Side-chain replacements in a nanobody against a bacterial DndE family protein

Target, a DndE family protein (possibly a single domain of it): MNYLPNEIVLSVKTTHKFSYIKQKVGITPNIMARIAILKALELDLKPSNLETPESLNQKIPRDIAFGDYSDIFNFGIKEYIDNHSYTGDITELITNLIETGSYKIGNFKKYQDLETSL

Starting nanobody, numbered sequentially along the chain rather than by an antibody scheme: EVQLVESGGGLVQAGDSLRLSCTASGRTFKLSLIAWFRQAPGKEREFVSVIILAGGITDYADSVRGRFSISADSAKNTVYLQMNSLKPEDTAVYYCAVENLFLFLLRPGRGKFSHWGQGTQVTVSS

Co-folded model of the target and the binder:
């Protein structure tokens, strides 16, 4: 079953952070969204403990967001939903996972800083 | 730091089976990939199989698909490569390698693994 929505949505705060990272080290927001989702899934927080956005901004189509790795993310989202008995909107869940992971990813000026943090 | 130890290699005849083991010591994460590569004398190292530990997602090189099977036992921090219907062309040193899924997603290609085992020799006689 495919749990991935047609698009993912970033908050204003996360859009700004990922734009800053792109400017400094060249990593595009779609790749940073992948890293943020994985970081949040690694934390395995209850849905009620995920960061939630104050306002929404950038939308990224599913194909661009996940690229060739859709199976990995579909598995991760399914496992999270099952483990936490999540029944809410999946697009909202993914936004909250990205917000949570984005918060945990530090600000950095160099590519090596990101690799060290992961 | 992760350290990898391969075992299970040996000399067998064509048509036989072998099971290779790759045991990881040190910290491993559920968001890791463990892969097998092989290198025959005078040839470049080639991909054999990979497992993503979270969810057990697997892939295989075409030359071994249907004959080889990769699996993991998380309780023992061990990944296995079951090699059936062995052929002389399977003769090689087999290496296991591990990478962090985060770093793998940042880097292009499957050949960029940061930690490698020492290898185990598999020899298949006709």
């Amino acid at each position: 079953m495919n749990y991935l929505p047609n698009e993912i949505v970033l908050s204003v705060k996360t859009t700004h952070k990922f734009s800053y990272i792109k400017q400094k080290v060249g990593i595009t927001p779609n790749i940073m969204a992948r890293i943020a989702i994985l970081k949040a899934l690694e934390l395995d927080l209850k849905p009620s403990n995920l960061e939630t956005p104050e306002s929404l901004n950038q939308k990224i189509p599913r194909d661009i967001a996940f690229g060739d790795y859709s199976d990995i993310f579909n598995f991760g989202i399914k496992e999270y939903i099952d483990n936490h008995s999540y029944t809410g909107d999946i697009t909202e869940l993914i936004t909250n996972l990205i917000e949570t992971g984005s918060y945990k990813i530090g600000n950095f000026k160099k590519y090596q800083d990101l690799e060290t943090s992961l | 730091e992760v350290q990898l130890v391969e075992s299970g290699g040996g000399l067998v005849q064509a048509g036989d089976s072998l099971r290779l083991s790759c045991t990881a010591s040190g910290r491993t994460f559920k968001l890791s990939l463990i892969a097998w590569f092989r290198q025959a004398p005078g040839k470049e190292r080639e991909f054999v199989s990979v497992i993503i530990l979270a969810g057990g997602i697997t892939d295989y090189a075409d030359s071994v698909r249907g004959r080889f099977s990769i699996s993991a036992d998380s309780a023992k921090n061990t990944v296995y490569l079951q090699m059936n219907s062995l052929k002389p062309e399977d003769t090689a040193v087999y290496y296991c390698a591990v990478e962090n899924l985060f770093l793998f997603l940042l880097r292009p290609g499957r050949g960029k693994f940061s930690h490698w085992g020492q290898g185990t020799q598999v020899t298949v006689s006709s």

All structures and binding outcomes here are computed predictions, not measurements.

1. The first trial changes leucine 103 to isoleucine in the binder's CDR3, and the calculation disfavors it. Leu103 rests against the target's Glu115 and Leu118, while the variant cannot be placed reliably. Isoleucine is the same size but branches closer to the backbone, so shape may matter here. The starting design remains the parent, the best design so far.

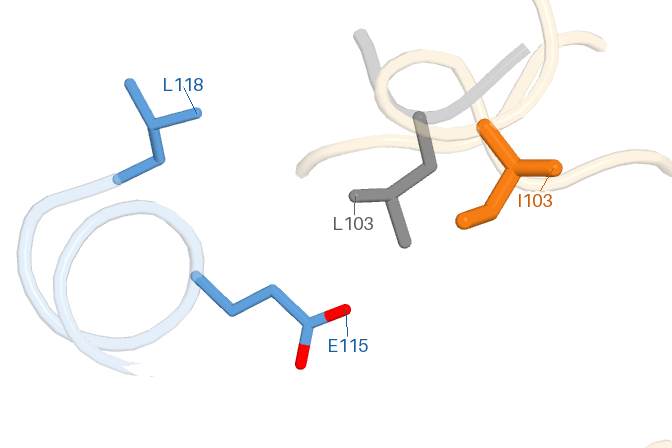
Leucine 103 to isoleucine beside the target's Glu115 and Leu118, with the old side chain in gray, the new one in orange and target residues in blue. These views use one predicted model apiece and draw its polar contacts as dashes; some don't hold up in repeat predictions, and the text doesn't count them.

2. Changing leucine 101 to tyrosine together with leucine 106 to tryptophan, both in CDR3, is expected to hurt. In the parent, Leu101 touches the target's Leu38, and Leu106 lies against its Ile27, Ile35 and Leu114. The variant's binding geometry is uncertain. Either ring might crowd these aliphatic contacts, and both replacements are dropped.

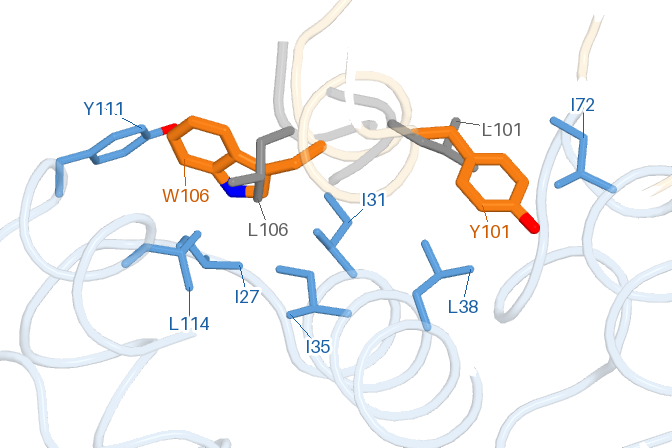
Leucine 106 to tryptophan and leucine 101 to tyrosine, with target residues including Ile27, Ile35, Leu38 and Leu114.

3. With phenylalanine 102 to leucine in CDR3, the modelled interface deteriorates. The binder's Phe102 spans the target's Ile35, Leu38, Lys39, Glu42 and Leu118, and no dependable complex emerges without it. Leucine may cover too little of this patch while offering no polar interaction in return. Phe102 stays.

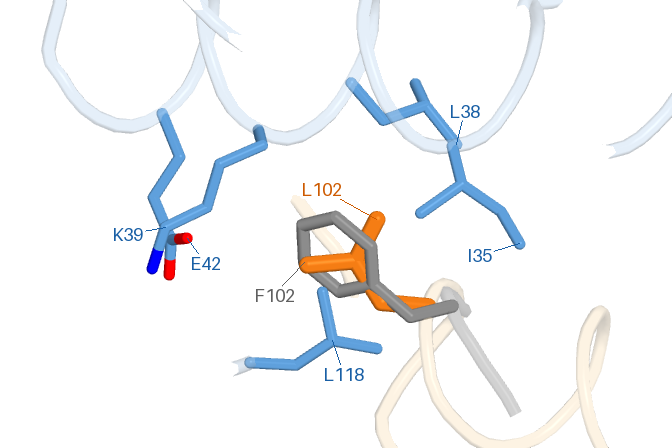
Phenylalanine 102 to leucine among the target's Ile35, Leu38, Lys39, Glu42 and Leu118.

4. Glycine 55 to valine in CDR2, paired with leucine 106 to tryptophan in CDR3, is disfavored by the calculation. The parent's Gly55 only grazes the target's Phe75, and the variant's position is too uncertain to read contacts from. Trp106 is shared with trial 2, which makes it a suspect, but it has not been tested alone. Neither replacement is kept.

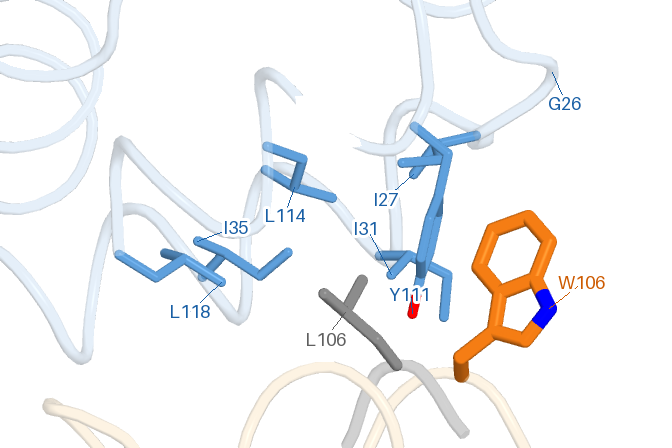
Leucine 106 to tryptophan, with target residues including Ile27, Ile31, Ile35 and Leu114.

5. Leucine 101 to phenylalanine, on its own in CDR3, is expected to hurt. The leucine's contact with the target's Leu38 gives way to a complex the model cannot settle. A rigid ring may fit this spot poorly, which would also be consistent with the tyrosine in trial 2. The parent is unchanged.

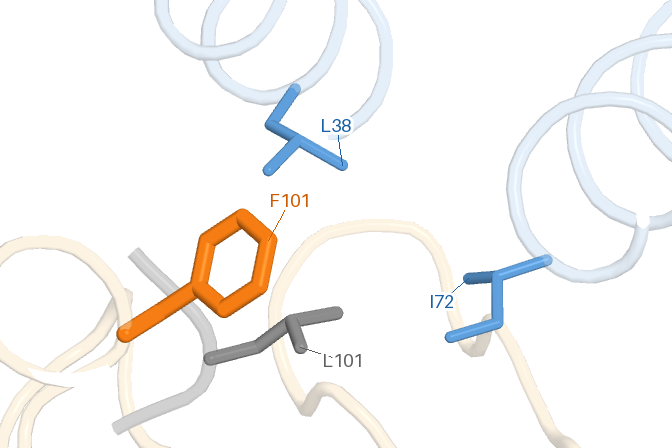
Leucine 101 to phenylalanine near the target's Leu38 and Ile72.

6. The calculation disfavors arginine 107 to threonine in CDR3. The binder's Arg107 forms a salt bridge with the target's Glu115, and the variant has no trustworthy placement. Threonine is short and uncharged, so losing that pairing is a likely cause. Arg107 is retained.

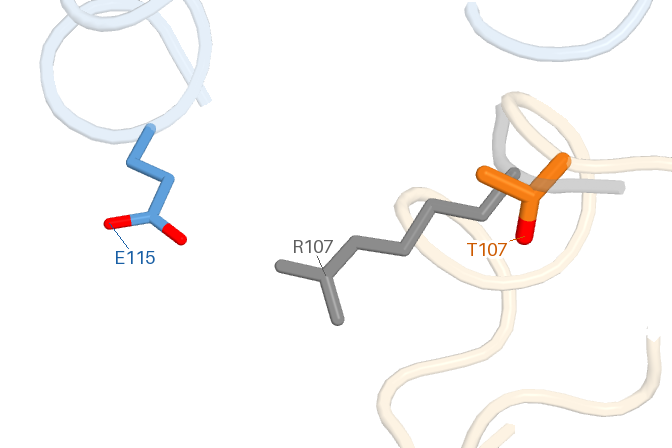
Arginine 107 to threonine beside the target's Glu115.

7. This trial combines alanine 54 to phenylalanine in CDR2 with leucine 105 to isoleucine in CDR3, and the modelled interface improves greatly. Ala54 merely brushes the target's Phe75, whereas Phe54 lies against Ile72, Phe75 and Gly76 of a target helix. Glycine has no side chain, so it can let a flat ring come close. The binder's Ile105 keeps the leucine's contacts with the target's Leu38, Tyr69 and Phe73 and adds Arg34 and Ile35. Both plausibly bury more nonpolar surface, though their contributions cannot be separated. The double variant becomes the parent.

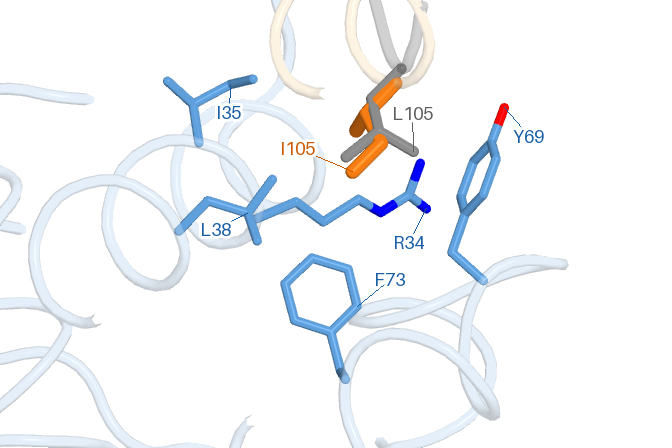
Leucine 105 to isoleucine among the target's Arg34, Ile35, Leu38, Tyr69 and Phe73.

8. Arginine 107 to phenylalanine in CDR3 is expected to hurt. The ring meets the target's Tyr111, but the salt bridge to Glu115 is gone. Nearby, the binder's Leu106 trades the target's Tyr111 for Ile35, and the binder's Leu103 loses the target's Leu118. Together with the threonine result, this suggests that the charge pair matters more than bulk. The replacement is discarded.

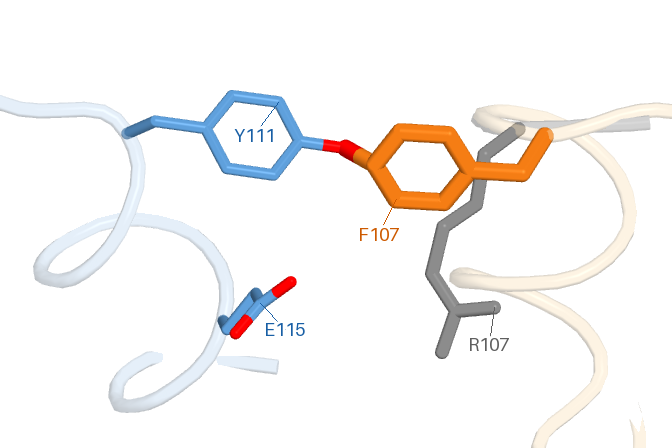
Arginine 107 to phenylalanine with the target's Tyr111 and Glu115.

9. Isoleucine 57 to tryptophan in CDR2 is favored by the calculation. Trp57 preserves the contacts with the target's Asp71 and Ile72 and extends to Phe75. Meanwhile the binder's Phe54 leaves the target's Ile72 and Phe75 and picks up Glu79. The broad indole seems to take over the hydrophobic patch, letting the two rings cover more of the helix between them. Trp57 joins the parent.

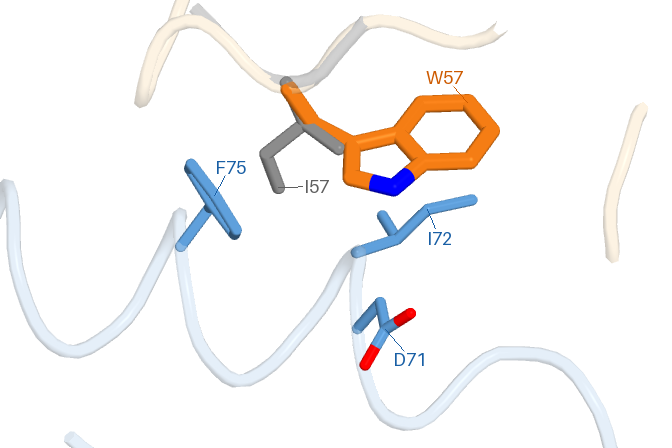
Isoleucine 57 to tryptophan near the target's Asp71, Ile72 and Phe75, with the old binder laid onto the new pose.

10. For glycine 55 to tyrosine in CDR2, the modelled interface is essentially unchanged. Gly55 hardly reaches the target's Phe75 and Glu79, while Tyr55 sits against its Phe75 and Gly76. However, the binder's Phe54 loses the target's Leu41, Gly76 and Glu79. The neighboring rings appear to compete for one surface, so gain and loss may cancel. The parent keeps glycine.

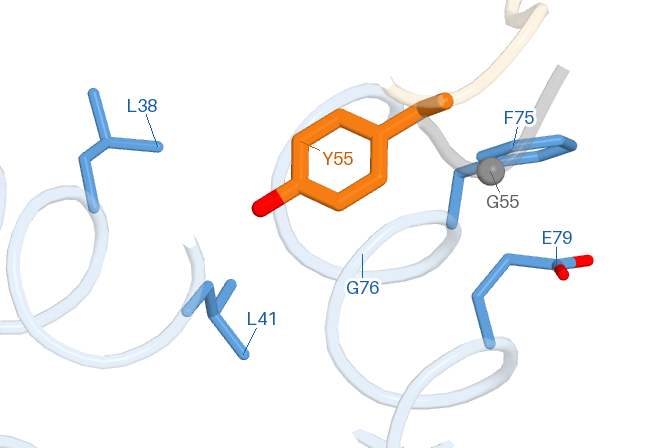
Glycine 55 to tyrosine, with target residues including Leu41, Phe75, Gly76 and Glu79.

11. With leucine 106 to phenylalanine in CDR3, the modelled interface deteriorates sharply. In this parent Leu106 touches the target's Tyr111 and Leu114. Phe106 keeps those and adds Ile27, Ile35, Glu115 and Leu118, while the binder's Leu103 loses the target's Glu115. The contacts alone do not explain so large a setback. A ring may wedge in at the expense of the rest of the loop, which would fit the Trp106 variants too. Leu106 stays.

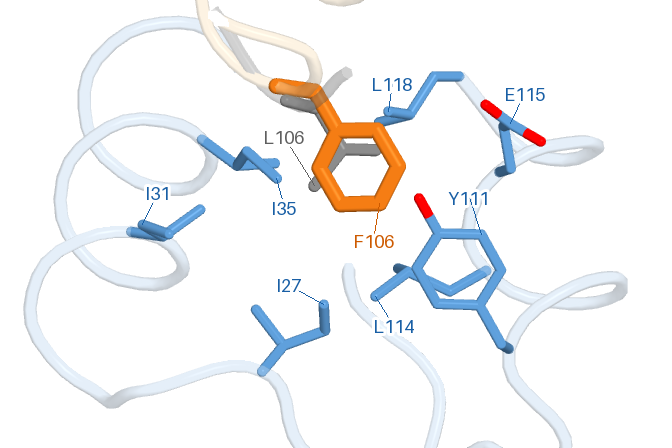
Leucine 106 to phenylalanine among the target's Ile27, Ile35, Tyr111, Leu114, Glu115 and Leu118.

12. Isoleucine 52 to methionine in CDR2 is expected to help. The isoleucine touches the target's Ile72, and methionine holds that contact while also reaching Phe75. Its longer, flexible, unbranched side chain probably fills space beside the aromatic ring that isoleucine cannot. Met52 is carried into the parent.

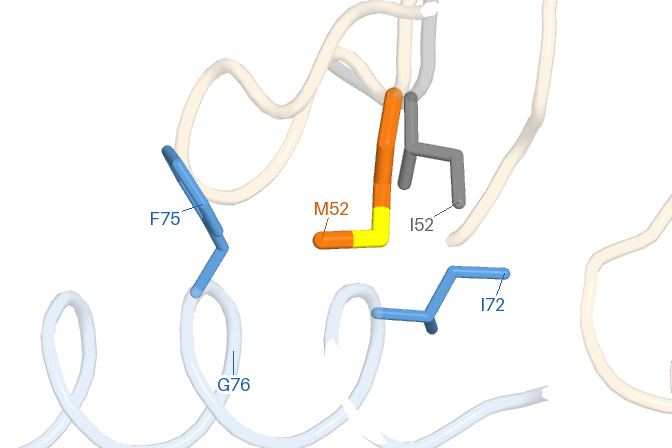
Isoleucine 52 to methionine near the target's Ile72, Phe75 and Gly76.

13. The calculation is indifferent to leucine 101 to valine in CDR3. Leu101 now touches the target's Leu38 and Ile72, and the shorter valine retains only Leu38. The Ile72 contact therefore seems dispensable from this position, which appears to accept a smaller side chain more readily than a ring. Leucine remains in the parent.

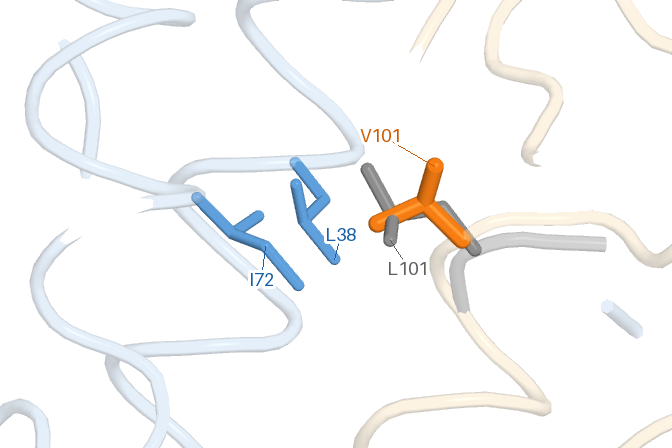
Leucine 101 to valine beside the target's Leu38 and Ile72.

14. Phenylalanine 102 to glutamine in CDR3 is expected to make little difference. Gln102 gives up the target's Ile35, stays against Leu38, Lys39 and Leu118, and hydrogen bonds to Lys39 and Glu42. The binder's Leu31 also gains the target's Leu41, and the binder's Leu106 gains the target's Ile27 and Glu115. Polar bonds may make up for the missing ring, as leucine could not, although trial 3 used an earlier parent. Phe102 is kept.

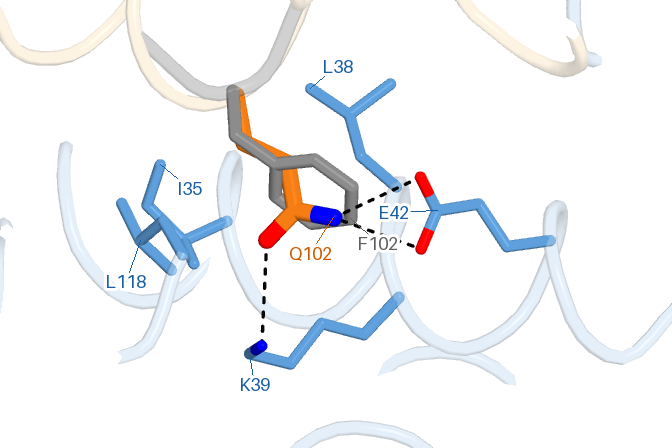
Phenylalanine 102 to glutamine among the target's Ile35, Leu38, Lys39, Glu42 and Leu118.

15. Phenylalanine 54 to leucine in CDR2 is disfavored by the calculation. Leucine still meets the target's Leu41 and Gly76 but no longer reaches Glu79. Hydrophobicity alone seems insufficient, and the length and flat face of phenylalanine probably suit this stretch of helix better. The parent does not change.

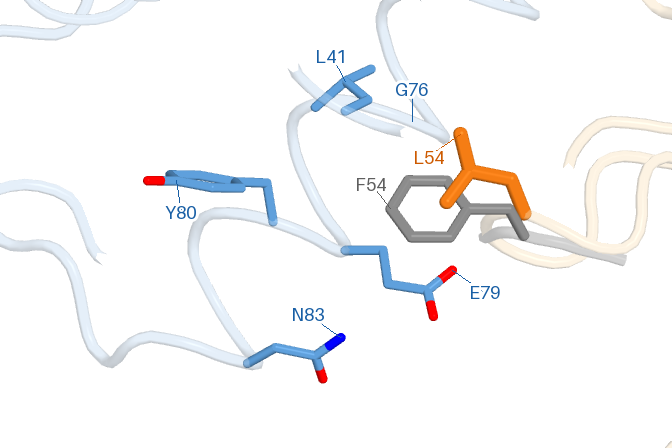
Phenylalanine 54 to leucine, with target residues including Leu41, Gly76 and Glu79.

16. Phenylalanine 54 to tryptophan in CDR2, along with leucine 101 to phenylalanine in CDR3, is expected to hurt. Trp54 keeps the target's Leu41 and Gly76, exchanges Glu79 for Leu38, Phe73 and Ile77, and hydrogen bonds to the Gly76 backbone. The binder's Phe101 adds the target's Tyr69 and Phe73, and the backbone of the binder's Gly55 bonds to the target's Glu79. Against that, the binder's Lys30 loses its packing and hydrogen bond with the target's Glu42, and the binder's Met52 loses the target's Phe75. The larger rings may unseat other parts of the interface. Phe101 was already disfavored alone, so Trp54 cannot be judged separately, and neither is adopted.

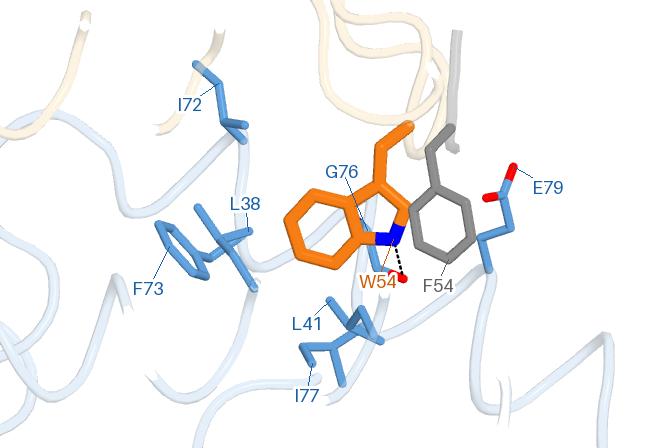
Phenylalanine 54 to tryptophan, with target residues including Leu38, Leu41, Phe73, Gly76 and Ile77.

17. When phenylalanine 102 to tyrosine is combined with isoleucine 105 to tryptophan in CDR3, the modelled interface deteriorates markedly. Tyr102 hydrogen bonds to the target's Glu42 but loses Ile35. Trp105 adds the target's Ile31, Leu38 and Phe73 to the isoleucine's Arg34 and Tyr69. Elsewhere in the binder, Asn100 loses its hydrogen bond to the target's Leu118 backbone, Leu101 loses the target's Ile72, and Leu106 swaps the target's Ile35 for Ile27. Extra bulk may be displacing the loop, though neither replacement can be singled out. Both are dropped.

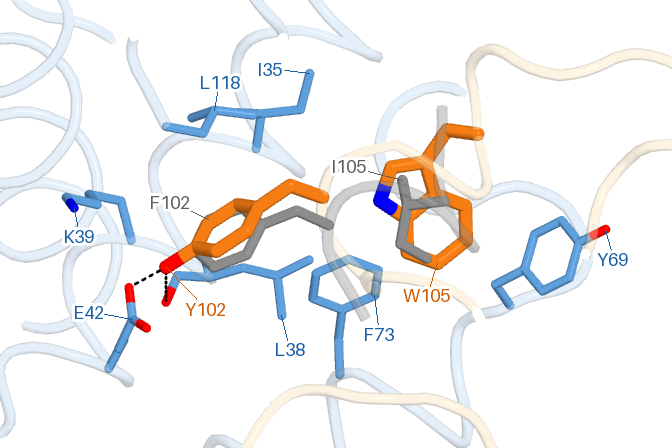
Phenylalanine 102 to tyrosine and isoleucine 105 to tryptophan, with target residues including Leu38, Glu42, Tyr69 and Phe73.

The best design overall is the parent from trial 12, carrying Met52, Phe54, Trp57 and Ile105. It is strongly favored over the start by the calculation, and its interface is predicted with confidence.

Final nanobody: EVQLVESGGGLVQAGDSLRLSCTASGRTFKLSLIAWFRQAPGKEREFVSVIMLFGGWTDYADSVRGRFSISADSAKNTVYLQMNSLKPEDTAVYYCAVENLFLFILRPGRGKFSHWGQGTQVTVSS

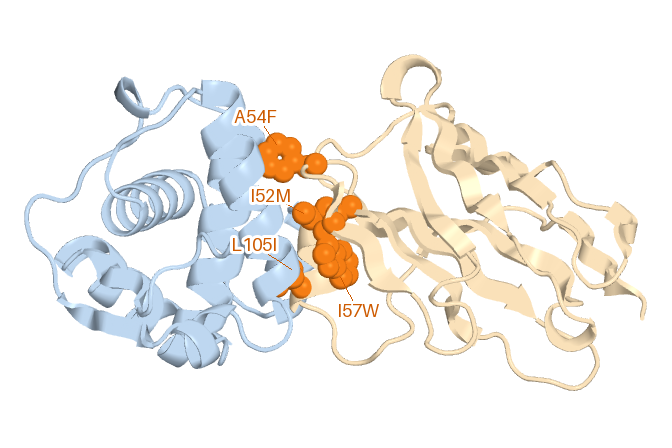
The whole final complex, with the target in pale blue, the binder in pale orange and side chains that differ from the start as orange spheres.

On this largely helical site, the predictions favor generous nonpolar coverage from CDR2. The binder's Met52 and Trp57 share the target's Ile72 and Phe75, while the binder's Phe54 lies across the target's Leu41, Gly76 and Glu79. That means a flexible hydrophobic chain at 52, a broad ring at 57 and phenylalanine rather than leucine at 54. A further ring at 55 brings no predicted gain.

In CDR3, the predictions mostly favor modest aliphatic side chains: leucine or valine at 101 against the target's Leu38, leucine at 103 against its Glu115, and leucine at 106 against its Ile35 and Leu114. Isoleucine at 105, by the target's Arg34 and Tyr69, belongs to the best design but was only introduced alongside Phe54. Position 102 does well with phenylalanine, or with glutamine bonding to the target's Lys39 and Glu42. Arginine is preferred at 107 for its salt bridge to the target's Glu115.

The final model also holds contacts whose binder residues were never varied. Lys30 pairs with the target's Asp44 and Glu42 backbone, Leu31 rests on the target's Leu38 and Glu42, and Asn100 bonds to the target's Leu118 backbone. Phe104 and Lys112 both engage the target's Tyr69.

The calculation argues against removing the charge at binder position 107, using isoleucine at 103 or leucine at 102, and placing rings at 101 or 106. Tyr102 with Trp105 is also strongly disfavored as a pair. A bigger side chain that touches more of this target is not necessarily expected to help, especially when it costs other binder residues their contacts.